User: What surface does this nanobody cover on its target, 50S ribosomal protein L7 from Clostridiaceae?

Target: MSRFLSFLGITRKSGNAVLGYNKNEETLRTGRLHLLIVSKDAAQNTKEKFVKLAGEAGVPLIEDFTPYELGQALGMDEIAVVGIKDAKMAAKLLSIAGQGQENNK

Starting binder: EVQLVESGGGVVQPGGSLRLSCAASGFTISDYMMYWYRQAAGIERELIATIMRDGSTYYVDSVKGRFTISRDNSENTMYLQMNSLRAEDTGLYYCARVELGGIVKFYWGQGTLVTVSS

The predicted pose of the binder on its target:
């Protein structure tokens, strides 16, 4: 399991993960999300909706992983949308995502 | 246009100190989570330090106690003070910003080279 997915599991154990489409849509409205993860294989309308909502809320969004991979990391079967309520944990997940990126100009 | 320019790298002996700067333009540095990464030859880029919007900081264990991340909001600049430098600290040091809102995109500077050698 990747370092990203392993740490994602810790966010759920600590009560800092928001699970599923409806809860994340609601939690964005409260301003308490610091990171969204949407499966790359989620339905197109789900991806488009959360990209738009994240943009409006000023929340970074990672579009990656299958619903199965996210589910396994979180002790579930499958899940397409996961949010992170804790700023430090969000920063850690983002830092891990940055380790794998090439430089952009 | 978002731009990050690192400076302050150079050659230093083990035990020495350097201060790196990351000058930001096109955005207000205190509105973002900001990062320092480094990349040694043949090794994947690694996180070393983070400063969050509220000013709180995080360090990886290998630099904790030796490196200090900070920012000066009036200069729109982030810093990395590196003390007690070791040979394994040699590498190209990058600052980074993550895109606020929407799909994550990392904005990187060009890097500044730090060489620790006797």
């Amino acid at each position: 399991m990747s370092r990203f997915l392993s740490f994602l599991g810790i966010t759920r154990k600590s009560g800092n993960a928001v699970l599923g489409y409806n809860k994340n849509e609601e939690t964005l409205r409260t301003g308490r999300l610091h990171l969204l993860i949407v499966s790359k294989d989620a339905a197109q309308n789900t991806k488009e909706k959360f990209v738009k909502l994240a943009g409006e809320a000023g929340v970074p969004l990672i579009e990656d992983f299958t619903p199965y991979e996210l589910g396994q990391a979180l002790g579930m079967d499958e899940i397409a949308v996961v949010g992170i309520k804790d700023a430090k944990m969000a920063a850690k997940l983002l830092s891990i995502a940055g380790q794998g990126q090439e430089n952009n100009k | 246009e978002v731009q990050l320019v690192e400076s302050g790298g150079g050659v230093v002996q083990p035990g020495g100190s350097l201060r790196l700067s990351c000058a930001a333009s096109g955005f207000t540095i205190s509105d973002y989570m900001m990062y320092w990464y480094r990349q040694a030859a043949g090794i994947e880029r690694e996180l070393i330090a983070t400063i969050m919007r509220d000013g709180s900081t995080y360090y990886v264990d290998s630099v904790k106690g030796r490196f200090t991340i900070s920012r000066d909001n009036s200069e729109n600049t982030m810093y990395l003070q590196m003390n007690s430098l070791r040979a394994e600290d040699t590498g190209l040091y990058y600052c980074a910003r993550v895109e606020l809102g929407g799909i994550v995109k990392f904005y990187w500077g060009q890097g500044t080279l730090v060489t620790v050698s006797s």

Model: It covers the target's C-terminal helix, the tail beyond it and a neighbouring strand. All structures and binding changes here are computed predictions, not observations. Numbering is sequential along each chain, not by an antibody scheme. Each variant is compared with the parent sequence, the best design so far, and its substitutions carry forward only if it improves on that parent.

User: Does changing binder Tyr35 to Val and Gly102 to Tyr reduce affinity?

Model: Yes, it reduces predicted affinity. In the parent, Tyr35 in CDR1 hydrogen-bonds to the backbone of target Ala91 and rests on Ser95, while Gly102 in CDR3 makes backbone hydrogen bonds with target Val59 and Leu61. The variant cannot be placed reliably, and neither substitution can be blamed alone.

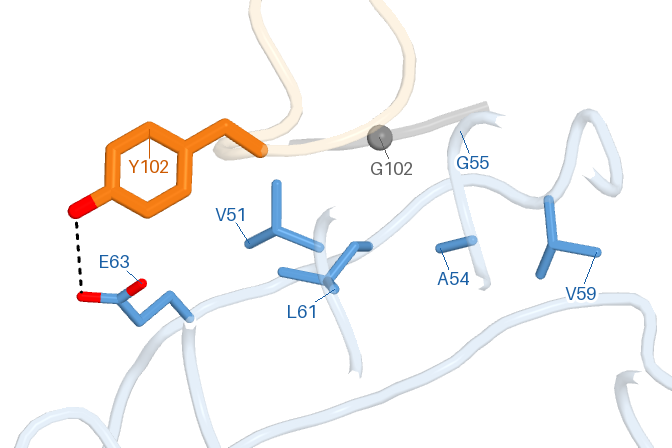
Binder Gly102 to Tyr, with the old residue gray, the new orange, and target residues including Val59 and Leu61 blue. Only one of the repeated predictions is pictured each time, with dashes for its possible hydrogen bonds; the text counts only contacts that most of the models share.

User: Say whether Tyr35 to Arg with Val104 to Ile raises binding.

Model: It doesn't; it lowers predicted binding. Binder Val104 nestles among target Pro60, Leu61, Ile62 and Leu94, pairing backbones with Leu61. Isoleucine may crowd that spot, or arginine may suit the helix poorly, but there is no dependable pose to decide from.

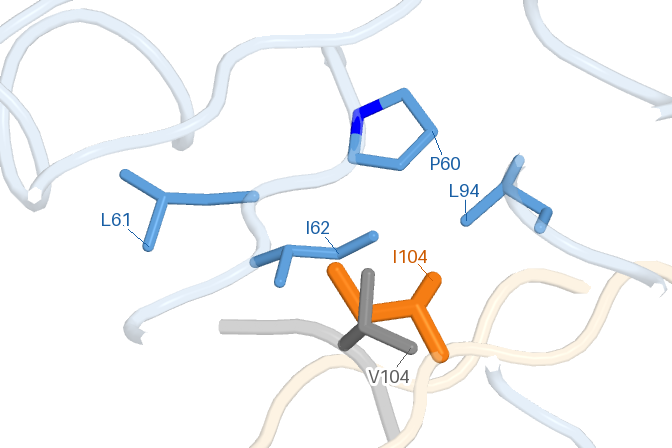
Binder Val104 to Ile beside target Pro60, Leu61, Ile62 and Leu94.

User: Does Glu99 to Asn with Phe106 to Trp disrupt association?

Model: No, modelled association is promoted, and this becomes the parent sequence. The larger ring at CDR3 position 106 keeps target Gly98 and Gln101 and trades Ala97 for Leu94. Binder residue 99 only grazes target Pro60 either way. Binder Leu100 gains a backbone hydrogen bond with target Val59 and binder Trp108 reaches target Asn104, while binder Met33 leaves target Leu94. Either substitution could be responsible.

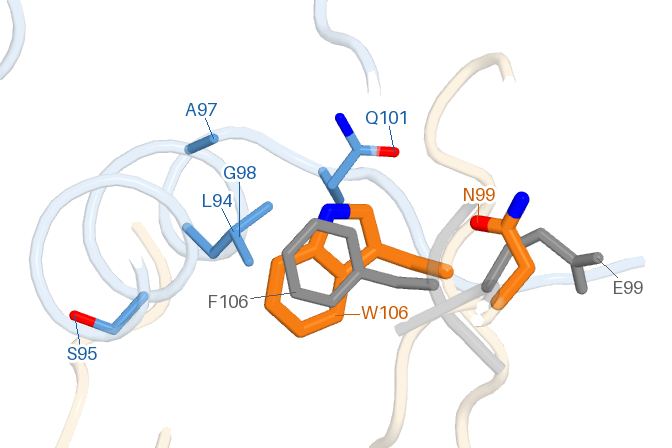
Binder Phe106 to Trp and Glu99 to Asn, with target Leu94, Gly98 and Gln101.

User: Is binding preserved, improved or reduced following Met33 to Thr and Trp106 to Phe?

Model: Roughly preserved, in the prediction. Threonine gives up the contact of binder Met33 with target Ala91, and phenylalanine shifts from target Leu94 back to Ala97. Some framework contacts also vanish, apparently at little net cost.

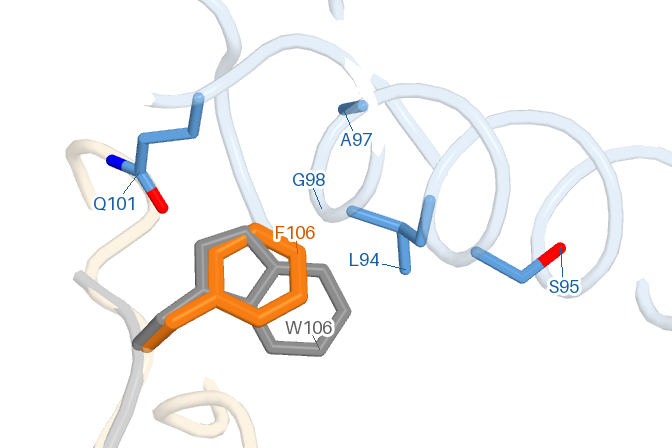
Binder Trp106 to Phe beside target Leu94, Ala97, Gly98 and Gln101.

User: Does Tyr58 to Arg reduce affinity?

Model: No, predicted affinity stays about the same. This CDR2 tyrosine skims target Lys92, whereas arginine lies against target Lys88. The added packing may offset repulsion between the positive charges.

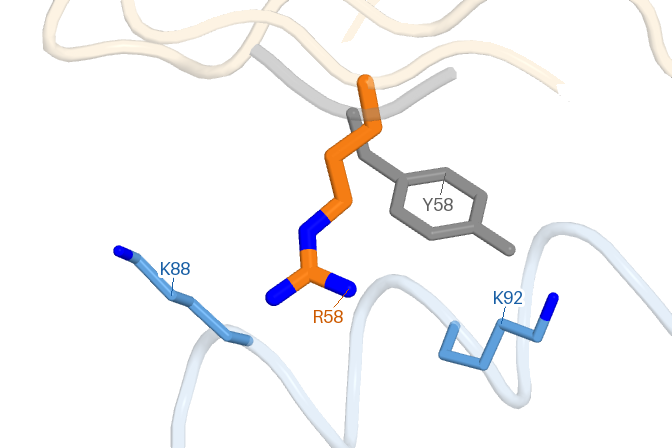
Binder Tyr58 to Arg near target Lys88 and Lys92.

User: Say whether Met52 to Leu with Tyr58 to Met raises binding.

Model: It does, by a large predicted margin, and both join the parent sequence. In CDR2, Leu52 keeps the contact with target Lys88 and adds Ala87, while binder Met58 also settles on that lysine. Binder Tyr35 regains its hydrogen bond to target Ala91. Lysine's long hydrocarbon stem plausibly suits these nonpolar neighbours, though their contributions cannot be separated.

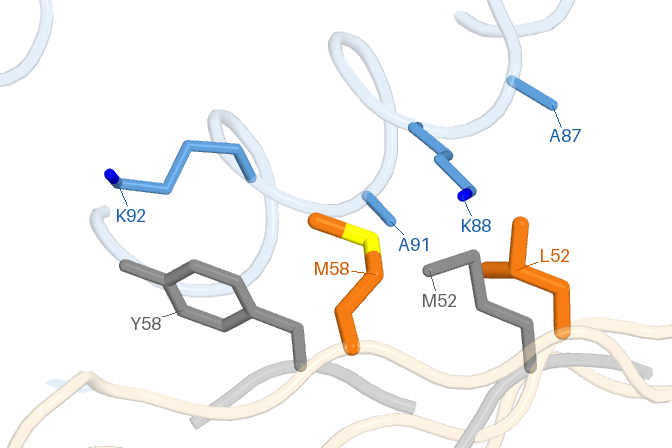
Binder Met52 to Leu and Tyr58 to Met around target Ala87 and Lys88.

User: Does Met58 to Gln disrupt association?

Model: Yes, modelled association is severely disrupted. Glutamine replaces packing against target Lys88 with a hydrogen bond to its backbone, and binder Tyr35 loses its bond to target Ala91. Glutamine and methionine are similar in size, so the new bond probably fails to repay the lost packing and the cost of stripping water from an amide.

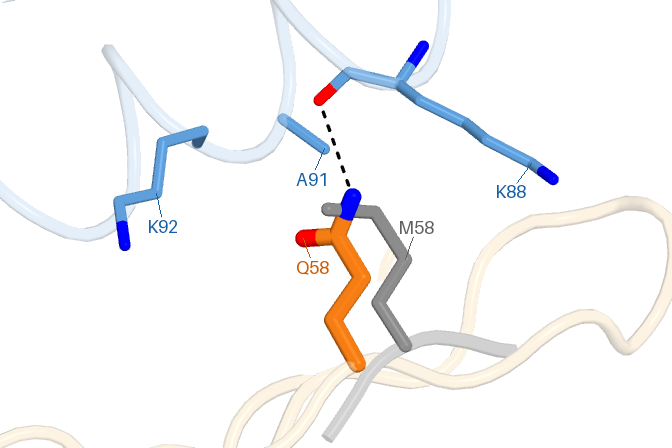
Binder Met58 to Gln beside target Lys88, Ala91 and Lys92.

User: Is binding preserved, improved or reduced following Met58 to Leu and Trp106 to Phe?

Model: Reduced, as computed. Leucine still touches target Lys88, while phenylalanine keeps target Gly98 and Gln101 but loses Leu94. Since Phe106 is tolerated alongside Thr33 in the binder, branched leucine may be fitting less well than flexible methionine, but this pair does not isolate that.

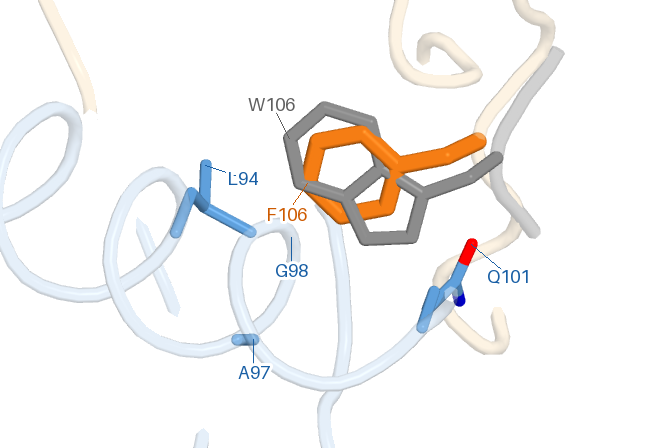
Binder Trp106 to Phe near target Leu94, Gly98 and Gln101.

User: Does Tyr35 to Val with Gly102 to Gln reduce affinity?

Model: Yes, expected affinity falls. Valine loses the bond to target Ala91 and hardly reaches Ser95. Glutamine meets target Val51 and keeps the backbone bond to Leu61, but not to Val59. Binder Leu52 also leaves target Ala87 and Lys88, and new contacts further along the helix apparently do not compensate.

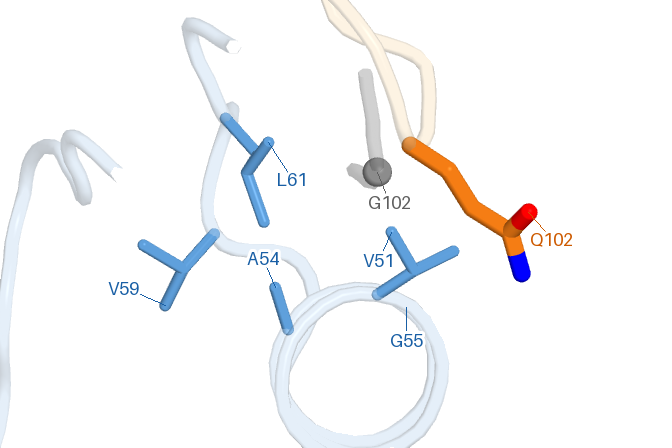
Binder Gly102 to Gln beside target Val51, Val59 and Leu61.

User: Say whether Gly102 to Lys alone raises binding.

Model: It doesn't; it lowers predicted binding sharply. No reliable pose remains. Having no side chain, glycine probably lets CDR3 come close enough to pair with the backbone of target Val59 and Leu61, where lysine would lack room.

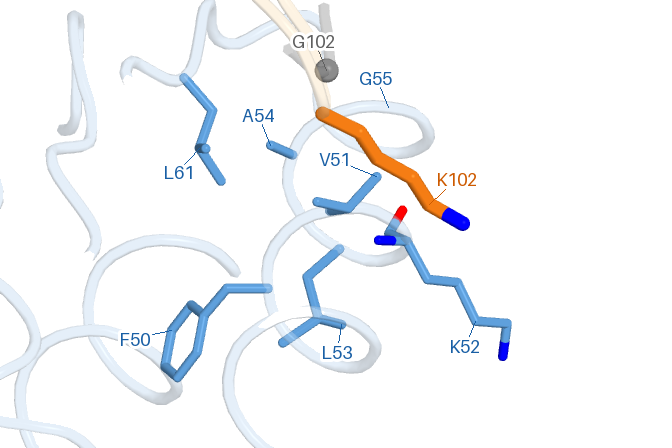
Binder Gly102 to Lys, laid onto the parent's pose, near target Val51, Ala54, Gly55 and Leu61.

User: Does Tyr35 to His with Ser56 to Gly disrupt association?

Model: Yes, strongly, in the model. Histidine holds neither of tyrosine's contacts, with target Ala91 and Ser95, and glycine loses serine's faint touch on target Lys88. Binder Leu52 and Leu100 lose contacts too, suggesting a loosening across the interface.

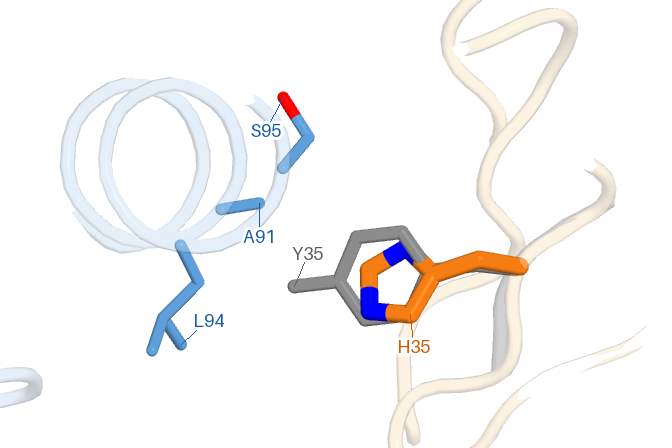
Binder Tyr35 to His beside target Ala91, Leu94 and Ser95.

User: Is binding preserved, improved or reduced following Val104 to Trp?

Model: Greatly reduced, by prediction. Valine fits between the target's strand and its Leu94, whereas the tryptophan variant has no trustworthy placement. Both residues are hydrophobic, so excess bulk is the likely problem.

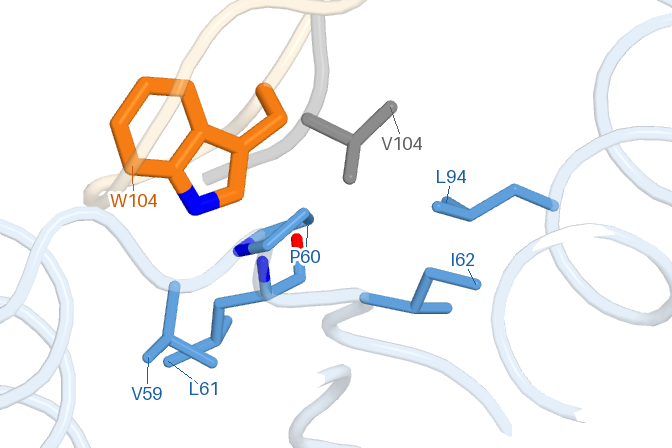
Binder Val104 to Trp among target Pro60, Leu61, Ile62 and Leu94.

User: Does Arg53 to Val with Met58 to Glu reduce affinity?

Model: Yes, computed affinity drops. The binder adopts a different pose. Valine lies against target Ala57 and Gly58, where arginine only brushes the latter. Glutamate leaves target Lys88 for a salt bridge with Arg32 and a hydrogen bond to His34. These attractive contacts belong to another arrangement, so they do not simply add to the parent's interface.

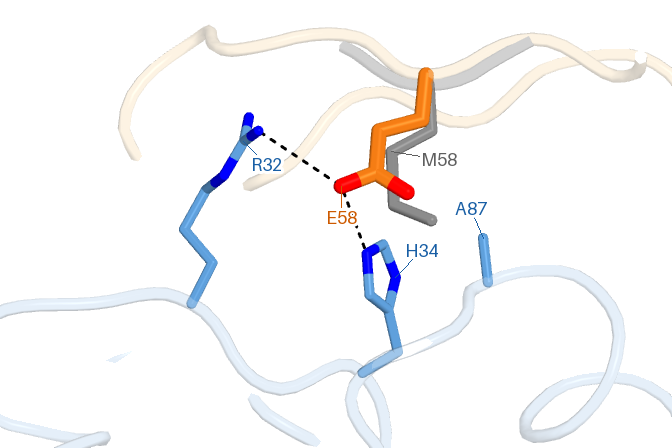
Binder Met58 to Glu, with the parent laid onto the new pose, near target Arg32, His34 and Ala87.

User: Say whether Leu100 to Arg raises binding.

Model: It doesn't; predicted binding is essentially flat. Both residues bond to target Val59 through the backbone, which may be why such different side chains are tolerated.

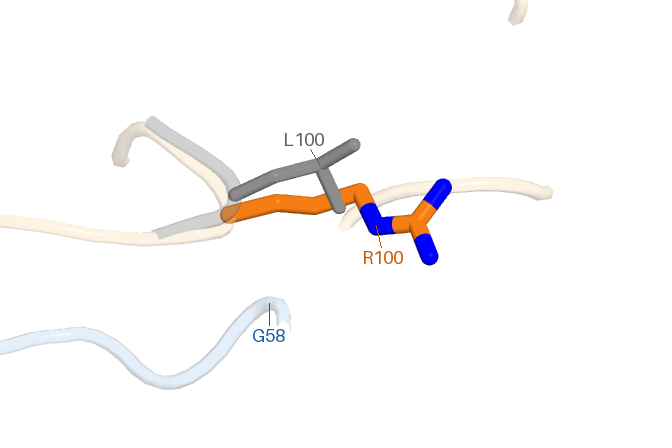
Binder Leu100 to Arg near target Gly58.

User: Does Gly101 to Thr with Val104 to Asn disrupt association?

Model: Yes, predicted association is badly disrupted, and the pose is uncertain. Binder Gly101 skims the target around Ala54, Gly55 and Val59, where threonine might be cramped. Asparagine would put a polar amide in valine's hydrophobic seat. Either could explain the loss.

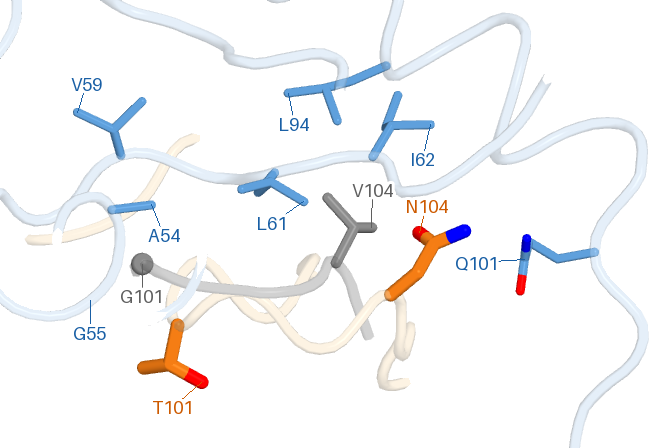
Binder Val104 to Asn and Gly101 to Thr, laid onto the parent's pose, near target Gly55, Val59, Leu61 and Leu94.

User: Is binding preserved, improved or reduced following Tyr35 to Phe?

Model: Improved, in the prediction, and Phe35 enters the parent sequence. The ring stays against target Ser95, while the hydroxyl and its bond to target Ala91 disappear. Burying that hydroxyl may cost more than its bond returns, though the contacts alone do not explain the gain.

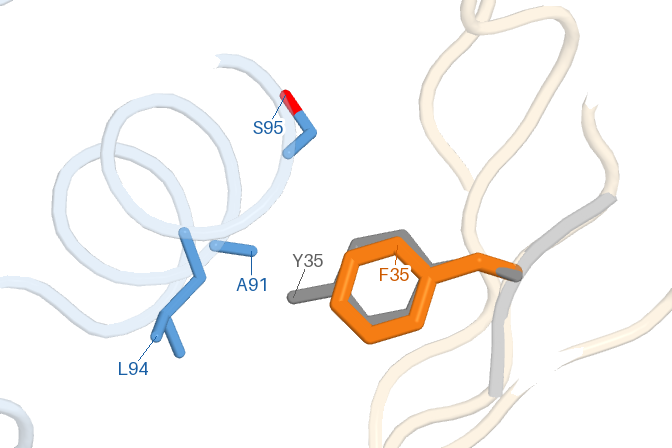
Binder Tyr35 to Phe beside target Ala91, Leu94 and Ser95.

User: Does Thr57 to Ala reduce affinity?

Model: No, it leaves expected affinity about as is. Threonine scarcely reaches target Lys88 and alanine makes no lasting contact, so there seems little to lose.

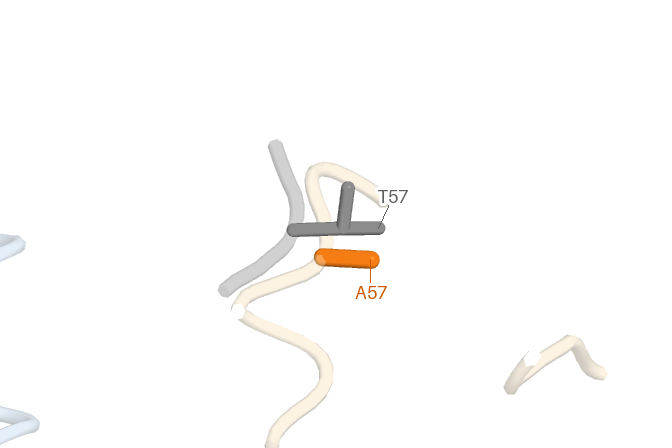
Binder Thr57 to Ala, with no target residue close enough to draw.

User: Say whether Trp106 to Phe alone raises binding.

Model: It doesn't; modelled binding is about level. Phenylalanine keeps target Gly98 and Gln101 and swaps Leu94 for Ala97, while binder Trp108 gains a hydrogen bond to target Asn104. Either ring seems to serve, hinting that Glu99 to Asn matters in the earlier paired gain, although it is never tested alone.

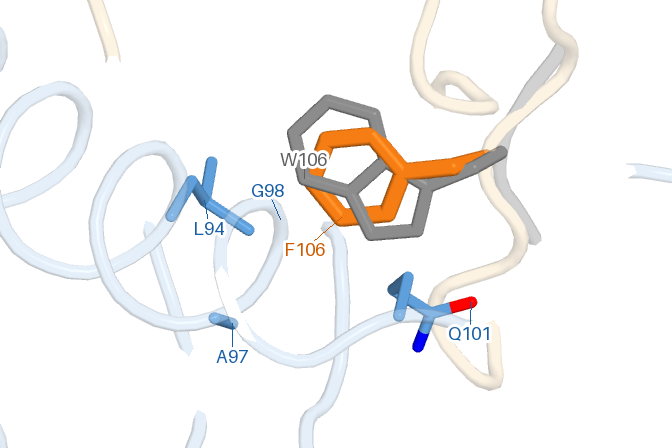
Binder Trp106 to Phe beside target Leu94, Ala97, Gly98 and Gln101.

User: Does Phe35 to Leu with Val98 to Ile disrupt association?

Model: Yes, computed association is disrupted. Leucine still meets target Ser95, and isoleucine reaches target Leu94 where valine has no stable contact. Other contacts appear too, although binder Tyr37 stops packing against target Ser95. Losing the flat ring may matter, but the contacts offer no clear explanation.

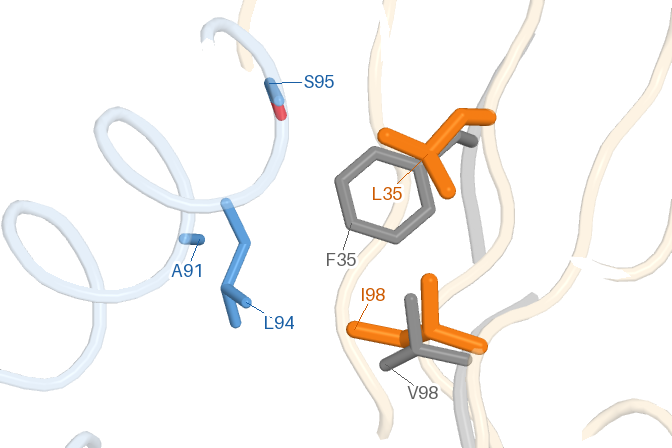
Binder Phe35 to Leu and Val98 to Ile near target Ala91, Leu94 and Ser95.

User: Which design is best overall, and what does this target want from a binder?

Model: The best carries Tyr35 to Phe, Met52 to Leu, Tyr58 to Met, Glu99 to Asn and Phe106 to Trp. It is predicted to bind far better than the start, with a confidently modelled interface.

Final binder: EVQLVESGGGVVQPGGSLRLSCAASGFTISDYMMFWYRQAAGIERELIATILRDGSTMYVDSVKGRFTISRDNSENTMYLQMNSLRAEDTGLYYCARVNLGGIVKWYWGQGTLVTVSS

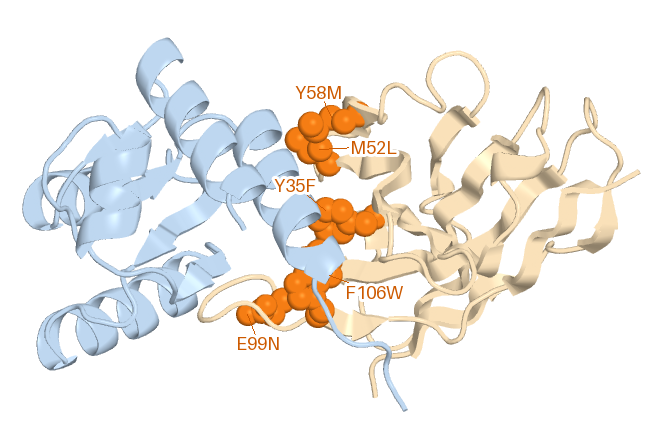
The final complex, with the target pale blue, the binder pale orange and side chains that differ from the start as orange spheres.

The predictions favor a CDR3 whose backbone pairs with target Val59 and Leu61 through binder residues 100, 102 and 104, with glycine at 102 and compact, hydrophobic valine at 104. Along the target's helix, they favor phenylalanine at binder position 35, against target Ser95, and accept tryptophan or phenylalanine at binder position 106, over target Gly98. Around target Ala87 and Lys88, they favor the binder's nonpolar Leu52 and Met58 together. The binder's framework Tyr37 and Arg45 add hydrogen bonds to target Ser95 and Asn103, though no variant tests them.

Binder positions 57 and 100 tolerate the substitutions tried. The predictions argue against long side chains at 102, bulk at 104 and glutamine in place of Met58. Less certainly, since these come only in paired substitutions, they disfavor polarity at 104 and smaller or charged residues at 35. An extra hydrogen bond or salt bridge is not by itself a reason to expect tighter binding here.